Interviewer: What is the target, and where does the binder sit?

Designer: It is a bacterial nucleotidyltransferase. A 94-residue minibinder lays its second and third helices against a patch of helices and loops with exposed hydrophobic side chains. Every structure and outcome here is a computed prediction, not a measurement.

Interviewer: The target sequence is: MTLLAAHLPISEQTLAQLCRRYPVRKLASFGSVLRQDFRPDSDVDVLVEFEPGHVPGLAFFAIQEELARLLGREVELHTPKFLSSYFRDQVLAEAAVQYEQG

The starting binder is: SIYNMTFKEQFKLMVKMLATLIKRLKMAFKKPKADKREVMLLEKDVKKIKVGLDELENNYKAGASEKELKKMSIFLIKVMRKYERKILKILNAN

Computed backbone of the complex, before any changes:
Amino acid sequence: MTLLAAHLPISEQTLAQLCRRYPVRKLASFGSVLRQDFRPDSDVDVLVEFEPGHVPGLAFFAIQEELARLLGREVELHTPKFLSSYFRDQVLAEAAVQYEQG
Amino acid sequence: SIYNMTFKEQFKLMVKMLATLIKRLKMAFKKPKADKREVMLLEKDVKKIKVGLDELENNYKAGASEKELKKMSIFLIKVMRKYERKILKILNAN
Repeated sequence: MTLLAAHLPISEQTLAQLCRRYPVRKLASFGSVLRQDFRPDSDVDVLVEFEPGHVPGLAFFAIQEELARLLGREVELHTPKFLSSYFRDQVLAEAAVQYEQG
Repeated sequence: SIYNMTFKEQFKLMVKMLATLIKRLKMAFKKPKADKREVMLLEKDVKKIKVGLDELENNYKAGASEKELKKMSIFLIKVMRKYERKILKILNAN
């Protein structure tokens, strides 16, 4: 399963290369990018999980900017810990995993 | 131009920009019609900007080159400008 599902032309190889560089443990998409009502001006909602003990600073913003460049649209990057509890359960249930470390 | 500044000048600028971002976030939280969830997400991202500033200071203390420090600083300044625009959009909406 990739961000290429219907709406976004990014290869699994490109995504994996990005995720290993930072590094990212798990990356998933959610929201309108998974649906038929996704529009050319829609933001892409991405959920990222970093390796345990990693405190994201510059890496968080670097990933967001690089994904935006690769996908050609704004990316809203999220981490599971910072989602509200109300939305976290819904997001985790609907999210489509695009990359996961072994 | 930020490209002509030394790293130390860029760092002082970023500290001031962060203070302004935090002040404007507080104003956004007090705005009755603002989407509270959006403002909370912005606050979490501004906290990550603070982490980035700490990382930059640590690299300076560890002896990173002026060239590398300025590259990271310029990147973070552009990030802060983006967040400033997002917060101002909230503050300027009715």

We begin with L41S. Binder L41, on helix 2, only grazes target F82. Is serine bad news for binding?

Designer: No, the prediction is neutral. Serine makes no lasting contact, and leucine probably has little to lose. The parent, meaning the best design so far, stays the same.

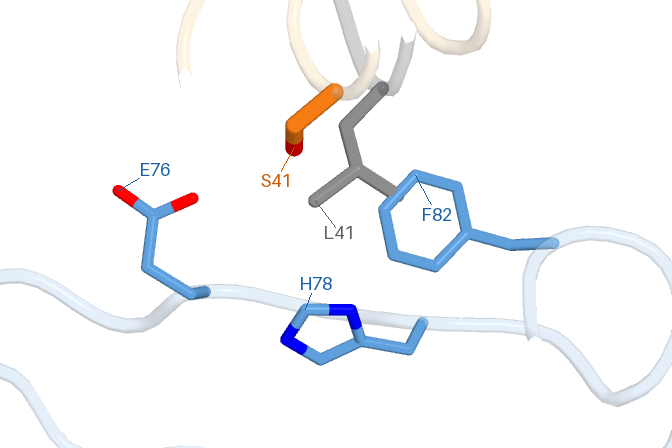
L41S beside target E76, H78 and F82, with the old side chain gray, the new one orange and target residues blue. In every panel, a dashed line is a polar contact in that particular model; the text follows the consensus of the predictions, so the two can differ.

Interviewer: Binder E55, on helix 2, hydrogen-bonds to the backbone of target L58. True or false: E55V changes binding very little.

Designer: False; predicted binding deteriorates. The variant has no reliable placement on the target, so I can only infer that valine's inability to form that bond matters.

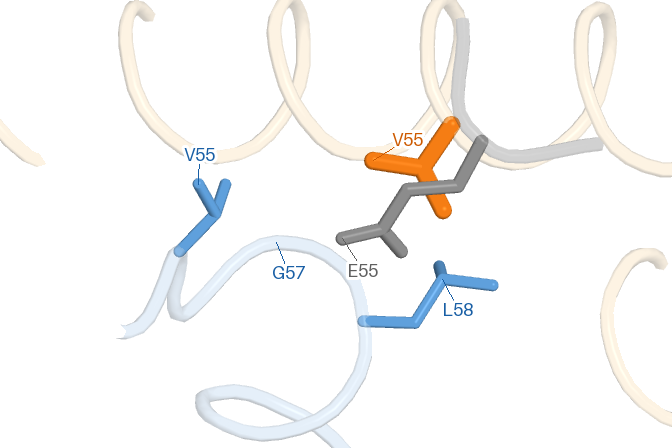
E55V beside target V55, G57 and L58.

Interviewer: Back to binder L41 and its faint contact with target F82. Would dropping L41K mean missing a better binder?

Designer: Yes, it is predicted to bind better and becomes the parent. Lysine hydrogen-bonds to the backbone of target L77 and rests against H78, probably reaching a strand that serine is too short for. Binder E55 adds a bond to target G57's backbone, while binder V51 leaves target V55.

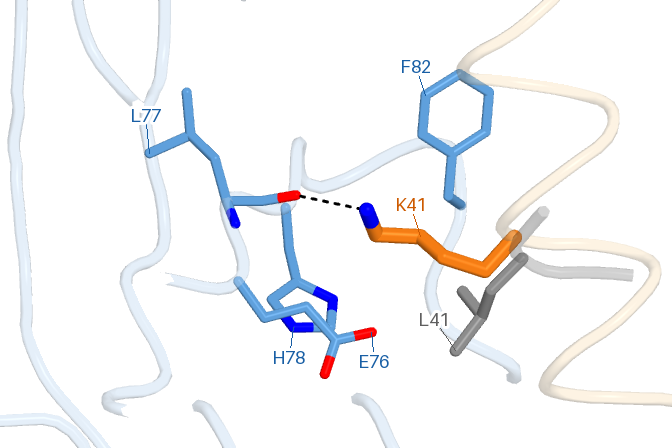
L41K beside target E76, L77, H78 and F82.

Interviewer: Binder K48, on helix 2, lies against target F60, F61 and F82. Frankly, is K48H bad news?

Designer: No, predicted binding rises sharply, and the replacement carries forward. Histidine keeps all three phenylalanines, touches target P56 and hydrogen-bonds to its backbone. A polar ring seems to suit an aromatic pocket edged by backbone. Binder K47 gains target F82 and binder V51 gains target V55 and P56, though binder K82 loses its salt bridge to target E65.

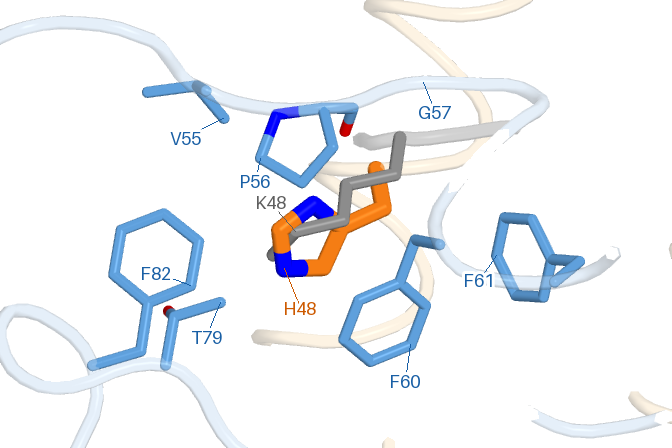
K48H among target P56, F60, F61 and F82.

Interviewer: Binder D45, on helix 2, touches target F60. True or false: D45I makes little difference.

Designer: False; modelled binding weakens. Isoleucine touches target F60 and F61, but binder K41 trades target L77 and H78 for a salt bridge with E76, and binder K44 loses its bond to target F82's backbone. Those disturbances may outweigh the extra packing.

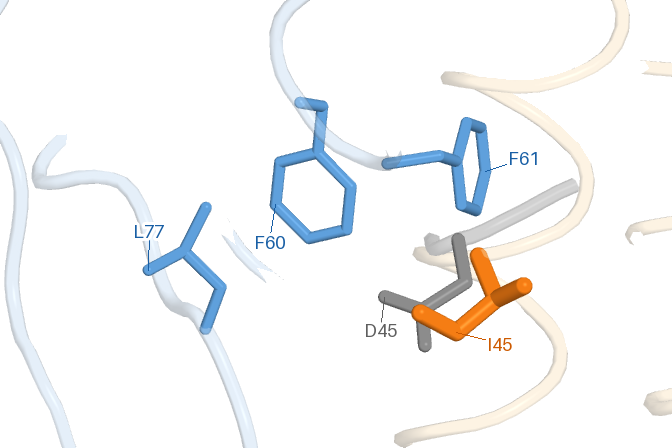
D45I beside target F60, F61 and L77.

Interviewer: This step pairs G52K with L56M on helix 2. Binder G52 skims target G57 and L58, and binder L56 touches that same leucine. Would skipping the pair cost us a better binder?

Designer: No, drop it; predicted binding declines steeply, and no dependable pose emerges. Lysine may not fit where glycine sits so near the target, but neither replacement can be blamed alone.

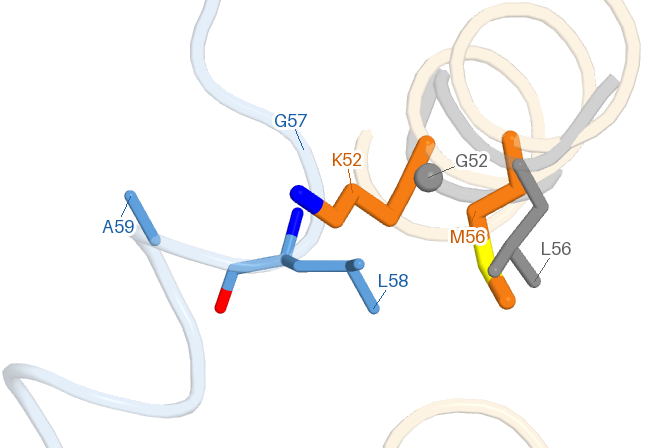
G52K and L56M laid onto the parent's pose, beside target G57, L58 and A59.

Interviewer: Binder H48 bonds to target P56's backbone amid the three phenylalanines. Is H48F bad news?

Designer: Yes, predicted binding suffers. Phenylalanine keeps those packing partners and adds target V55, but its ring cannot make the hydrogen bond. Binder K47 also leaves target F82, and binder F75 leaves target E65. Aromatic bulk alone appears insufficient.

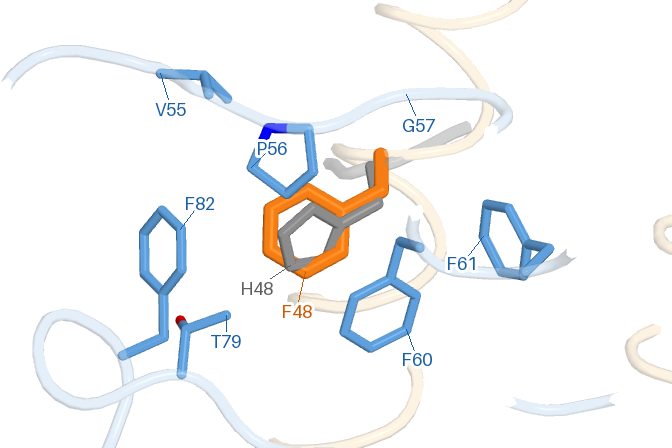
H48F among target V55, P56, F60, F61 and F82.

Interviewer: On helix 3, binder L76 rests on target L58. True or false: L76Y hardly changes binding.

Designer: False; computed binding falls a long way. Tyrosine still touches L58 and even bonds to its backbone, but packing is lost between binder E55 and target G57, and between binder F75 and target E65. The larger ring may crowd its neighbours.

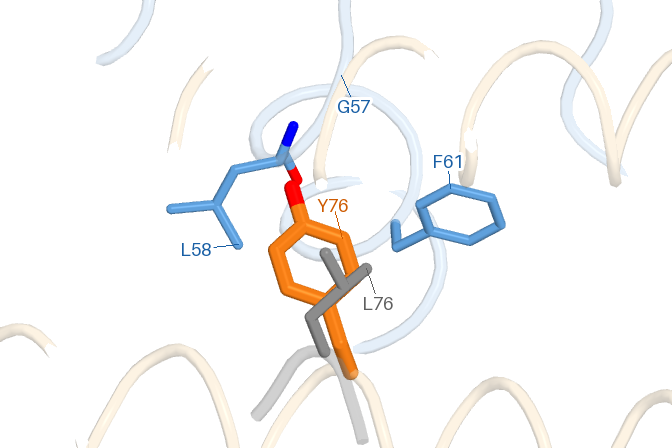
L76Y beside target G57, L58 and F61.

Interviewer: Binder E55 now bonds to the backbone of target G57 and L58, and lies against G57. I'm tempted to drop E55K. Would I miss a better binder?

Designer: No, it is predicted to bind far worse. Lysine turns to target V55 and its backbone, while binder H48 and V51 lose target P56. Glutamate probably accepts bonds from backbone NH groups at the start of a target helix, which lysine cannot do.

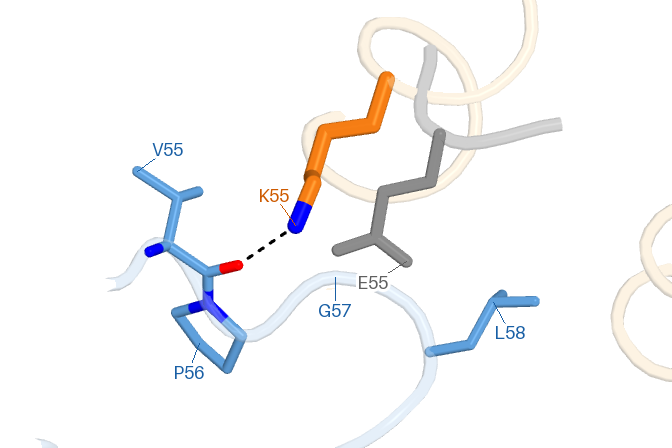
E55K beside target V55, P56, G57 and L58.

Interviewer: E55R replaces that same glutamate, bonded to target G57 and L58. Is arginine bad news?

Designer: Yes, modelled binding suffers badly. Arginine also shifts to target V55's backbone, and binder H48 again loses target P56. Like lysine, it is a positive donor where an acceptor seems wanted.

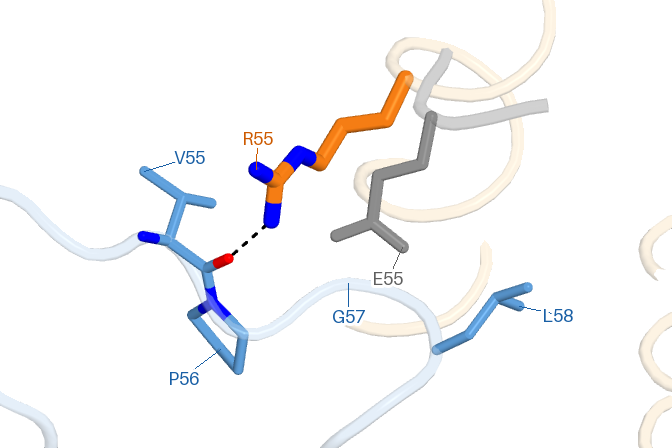
E55R beside target V55, P56, G57 and L58.

Interviewer: True or false: E55N, at that same contact with target G57 and L58, changes little.

Designer: False; predicted binding deteriorates greatly. Asparagine only brushes those residues. It can accept hydrogen bonds, but this parent apparently depends on glutamate's reach or charge.

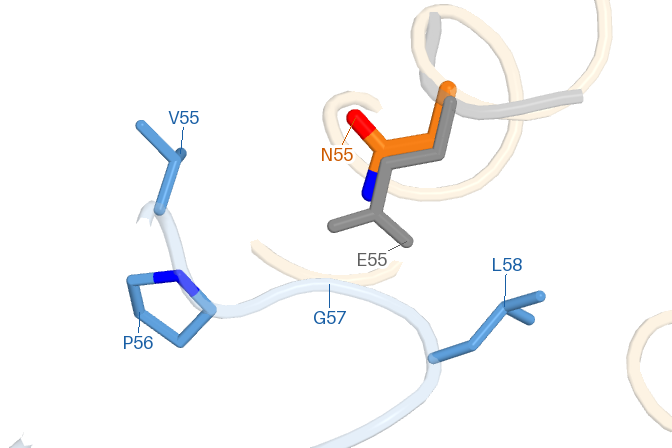
E55N beside target V55, P56, G57 and L58.

Interviewer: Return to binder H48, with its bond to target P56 and its aromatic neighbours. Does H48Q hurt?

Designer: Yes, heavily, in the prediction. Glutamine keeps target F60, F61 and F82 but misses P56, and binder K47 and V51 lose packing too. New polar contacts from helix 3 do not compensate. Position 48 may need a hydrogen bond to hold its packing in place.

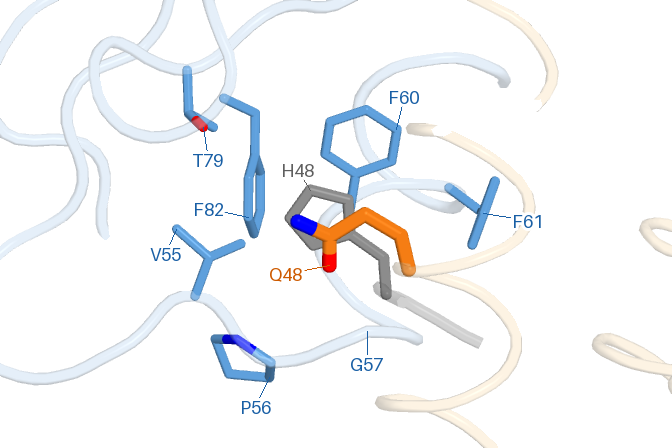
H48Q among target P56, F60, F61 and F82.

Interviewer: This step combines K44S and D45I on helix 2. Binder K44 touches target F82 and bonds to its backbone, and binder D45 touches target F60. True or false: the pair changes little.

Designer: False; predicted binding improves, and both enter the parent. Binder S44 hydrogen-bonds to target H78 and still touches F82, while binder I45 meets target F61, E76 and H78. Binder R37 gains a salt bridge to target E94, and binder M40 reaches target F87. In exchange, the bonds to target L77 and P56 go, and binder E38 approaches the like-charged target E76.

Since D45I alone does worse, the smaller serine may let the helix settle where isoleucine fits. Without K44S alone, we cannot divide the credit.

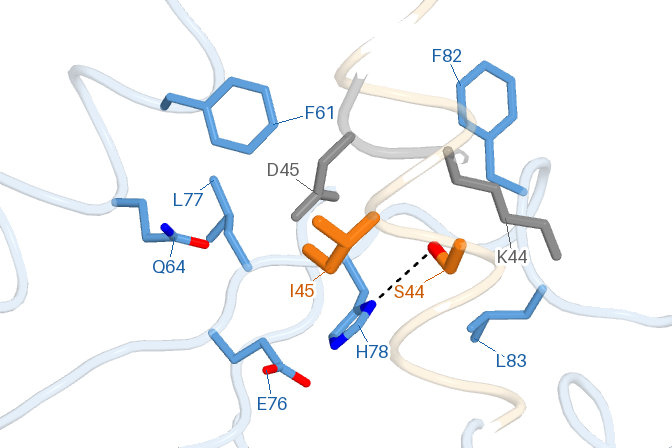
K44S and D45I beside target F61, E76, H78 and F82.

Interviewer: Binder M40, on helix 2, now touches target F87, and binder S44 engages target H78 and F82. Would leaving out M40I with S44D mean missing a better binder?

Designer: No, expected binding drops sharply. Binder I40 touches target Y86 and F87, while binder D44 moves to target L83 and S84, bonding to the latter's backbone. The bridge to target E94 disappears, as does binder K41's packing against target F30 and D45. Either replacement could be displacing this end of the helix.

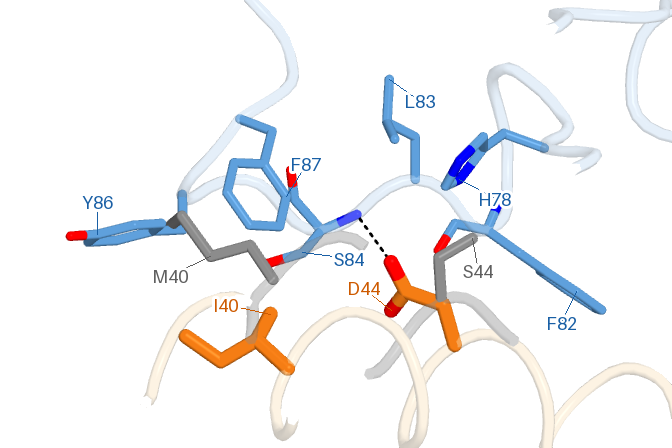
M40I and S44D beside target H78, L83, S84, Y86 and F87.

Interviewer: What about M40F alone, at that contact with target F87? Bad news?

Designer: No, the predicted news is neutral, so methionine stays. Phenylalanine keeps target F87 and adds target S84, suggesting that either large hydrophobic side chain serves.

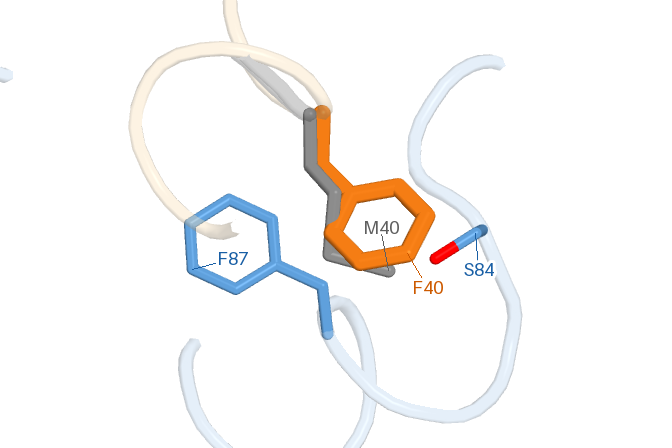
M40F beside target S84 and F87.

Interviewer: Binder R37, on helix 2, leans on target F87 and forms a salt bridge with E94. True or false: R37H changes binding very little.

Designer: True, as modelled, and arginine stays. Histidine keeps target F87 and hydrogen-bonds to Q90, which may make up for the missing bridge.

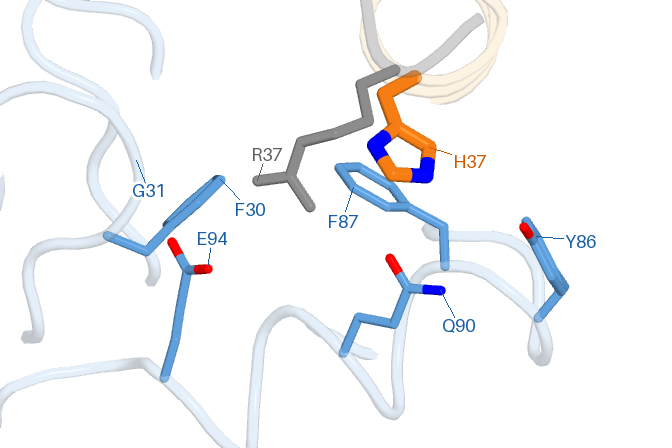
R37H beside target F87, Q90 and E94.

Interviewer: In this parent, binder H48 bonds to target T79 among the three phenylalanines, and binder V79, on helix 3, touches target F61. Would dropping H48Q with V79I lose a better binder?

Designer: No, predicted binding is about the same, so neither carries forward. Binder I79 keeps target F61. Glutamine keeps the phenylalanines and this time bonds to target P56's backbone. That could explain why it is now tolerated, though either the changed parent or V79I might be responsible.

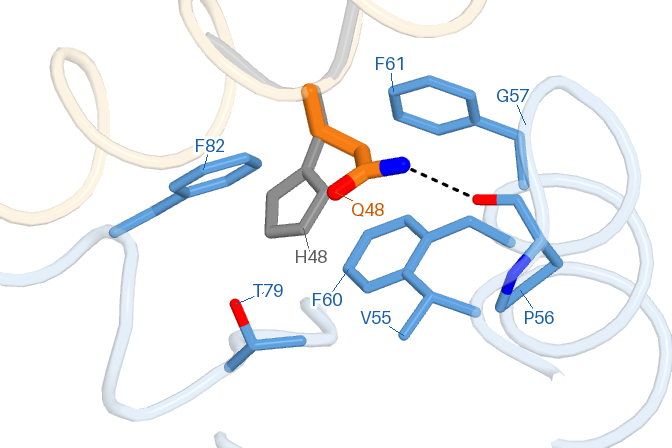
H48Q among target P56, F60, F61, T79 and F82.

Interviewer: Here binder E55 bonds only to target L58's backbone. Is E55N bad news in this parent?

Designer: No, it is predicted to be neutral, and glutamate stays. Asparagine rests on target G57 without the bond. The local contacts don't explain the contrast with its earlier result; perhaps the added contacts at the other end of helix 2 reduce reliance on this one.

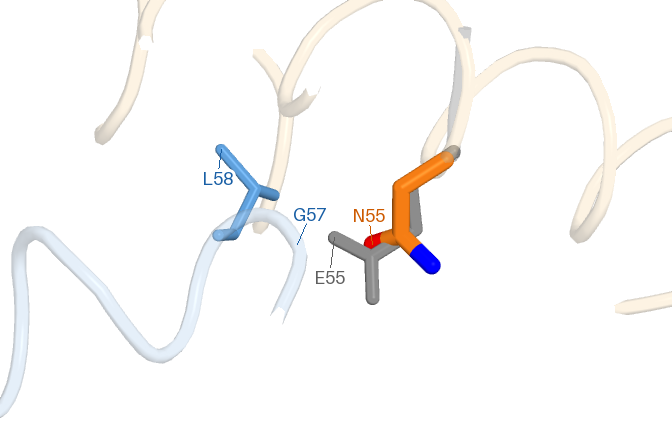
E55N beside target G57 and L58.

Interviewer: Which design comes out best overall?

Designer: The one carrying L41K, K44S, D45I and K48H. It is predicted to bind far better than the start, with a confidently modelled interface.

Its sequence is: SIYNMTFKEQFKLMVKMLATLIKRLKMAFKKPKADKREVMKLESIVKHIKVGLDELENNYKAGASEKELKKMSIFLIKVMRKYERKILKILNAN

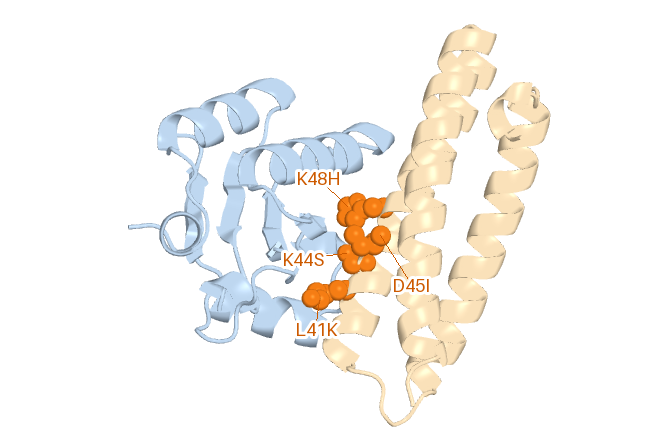
The final complex, with the target pale blue, the binder pale orange and side chains that differ from the start as orange spheres.

Interviewer: So what does this target want from a binder?

Designer: The predictions favor hydrophobic cover for target L58, F60, F61 and F82, with hydrogen bonds around it. Binder position 48 does best with a side chain that both packs and hydrogen-bonds: histidine, matched by glutamine in only one setting. They also favor lysine at binder 41, which ends in a salt bridge with target D45, and serine at binder 44 together with isoleucine at 45. On helix 3, binder F75, L76 and V79 supply hydrophobic contact with target L58 and F61. Binder 37 and 40 tolerate some alternatives that still reach target F87.

Glutamate is the safest choice at binder 55, although the final design accepts asparagine. The predictions argue against valine or positive charge there, lysine or phenylalanine at 48, tyrosine at 76, D45I alone, and the pairs G52K with L56M and M40I with S44D. Judge each replacement in its own parent, because the same side chain can fare differently once other positions change.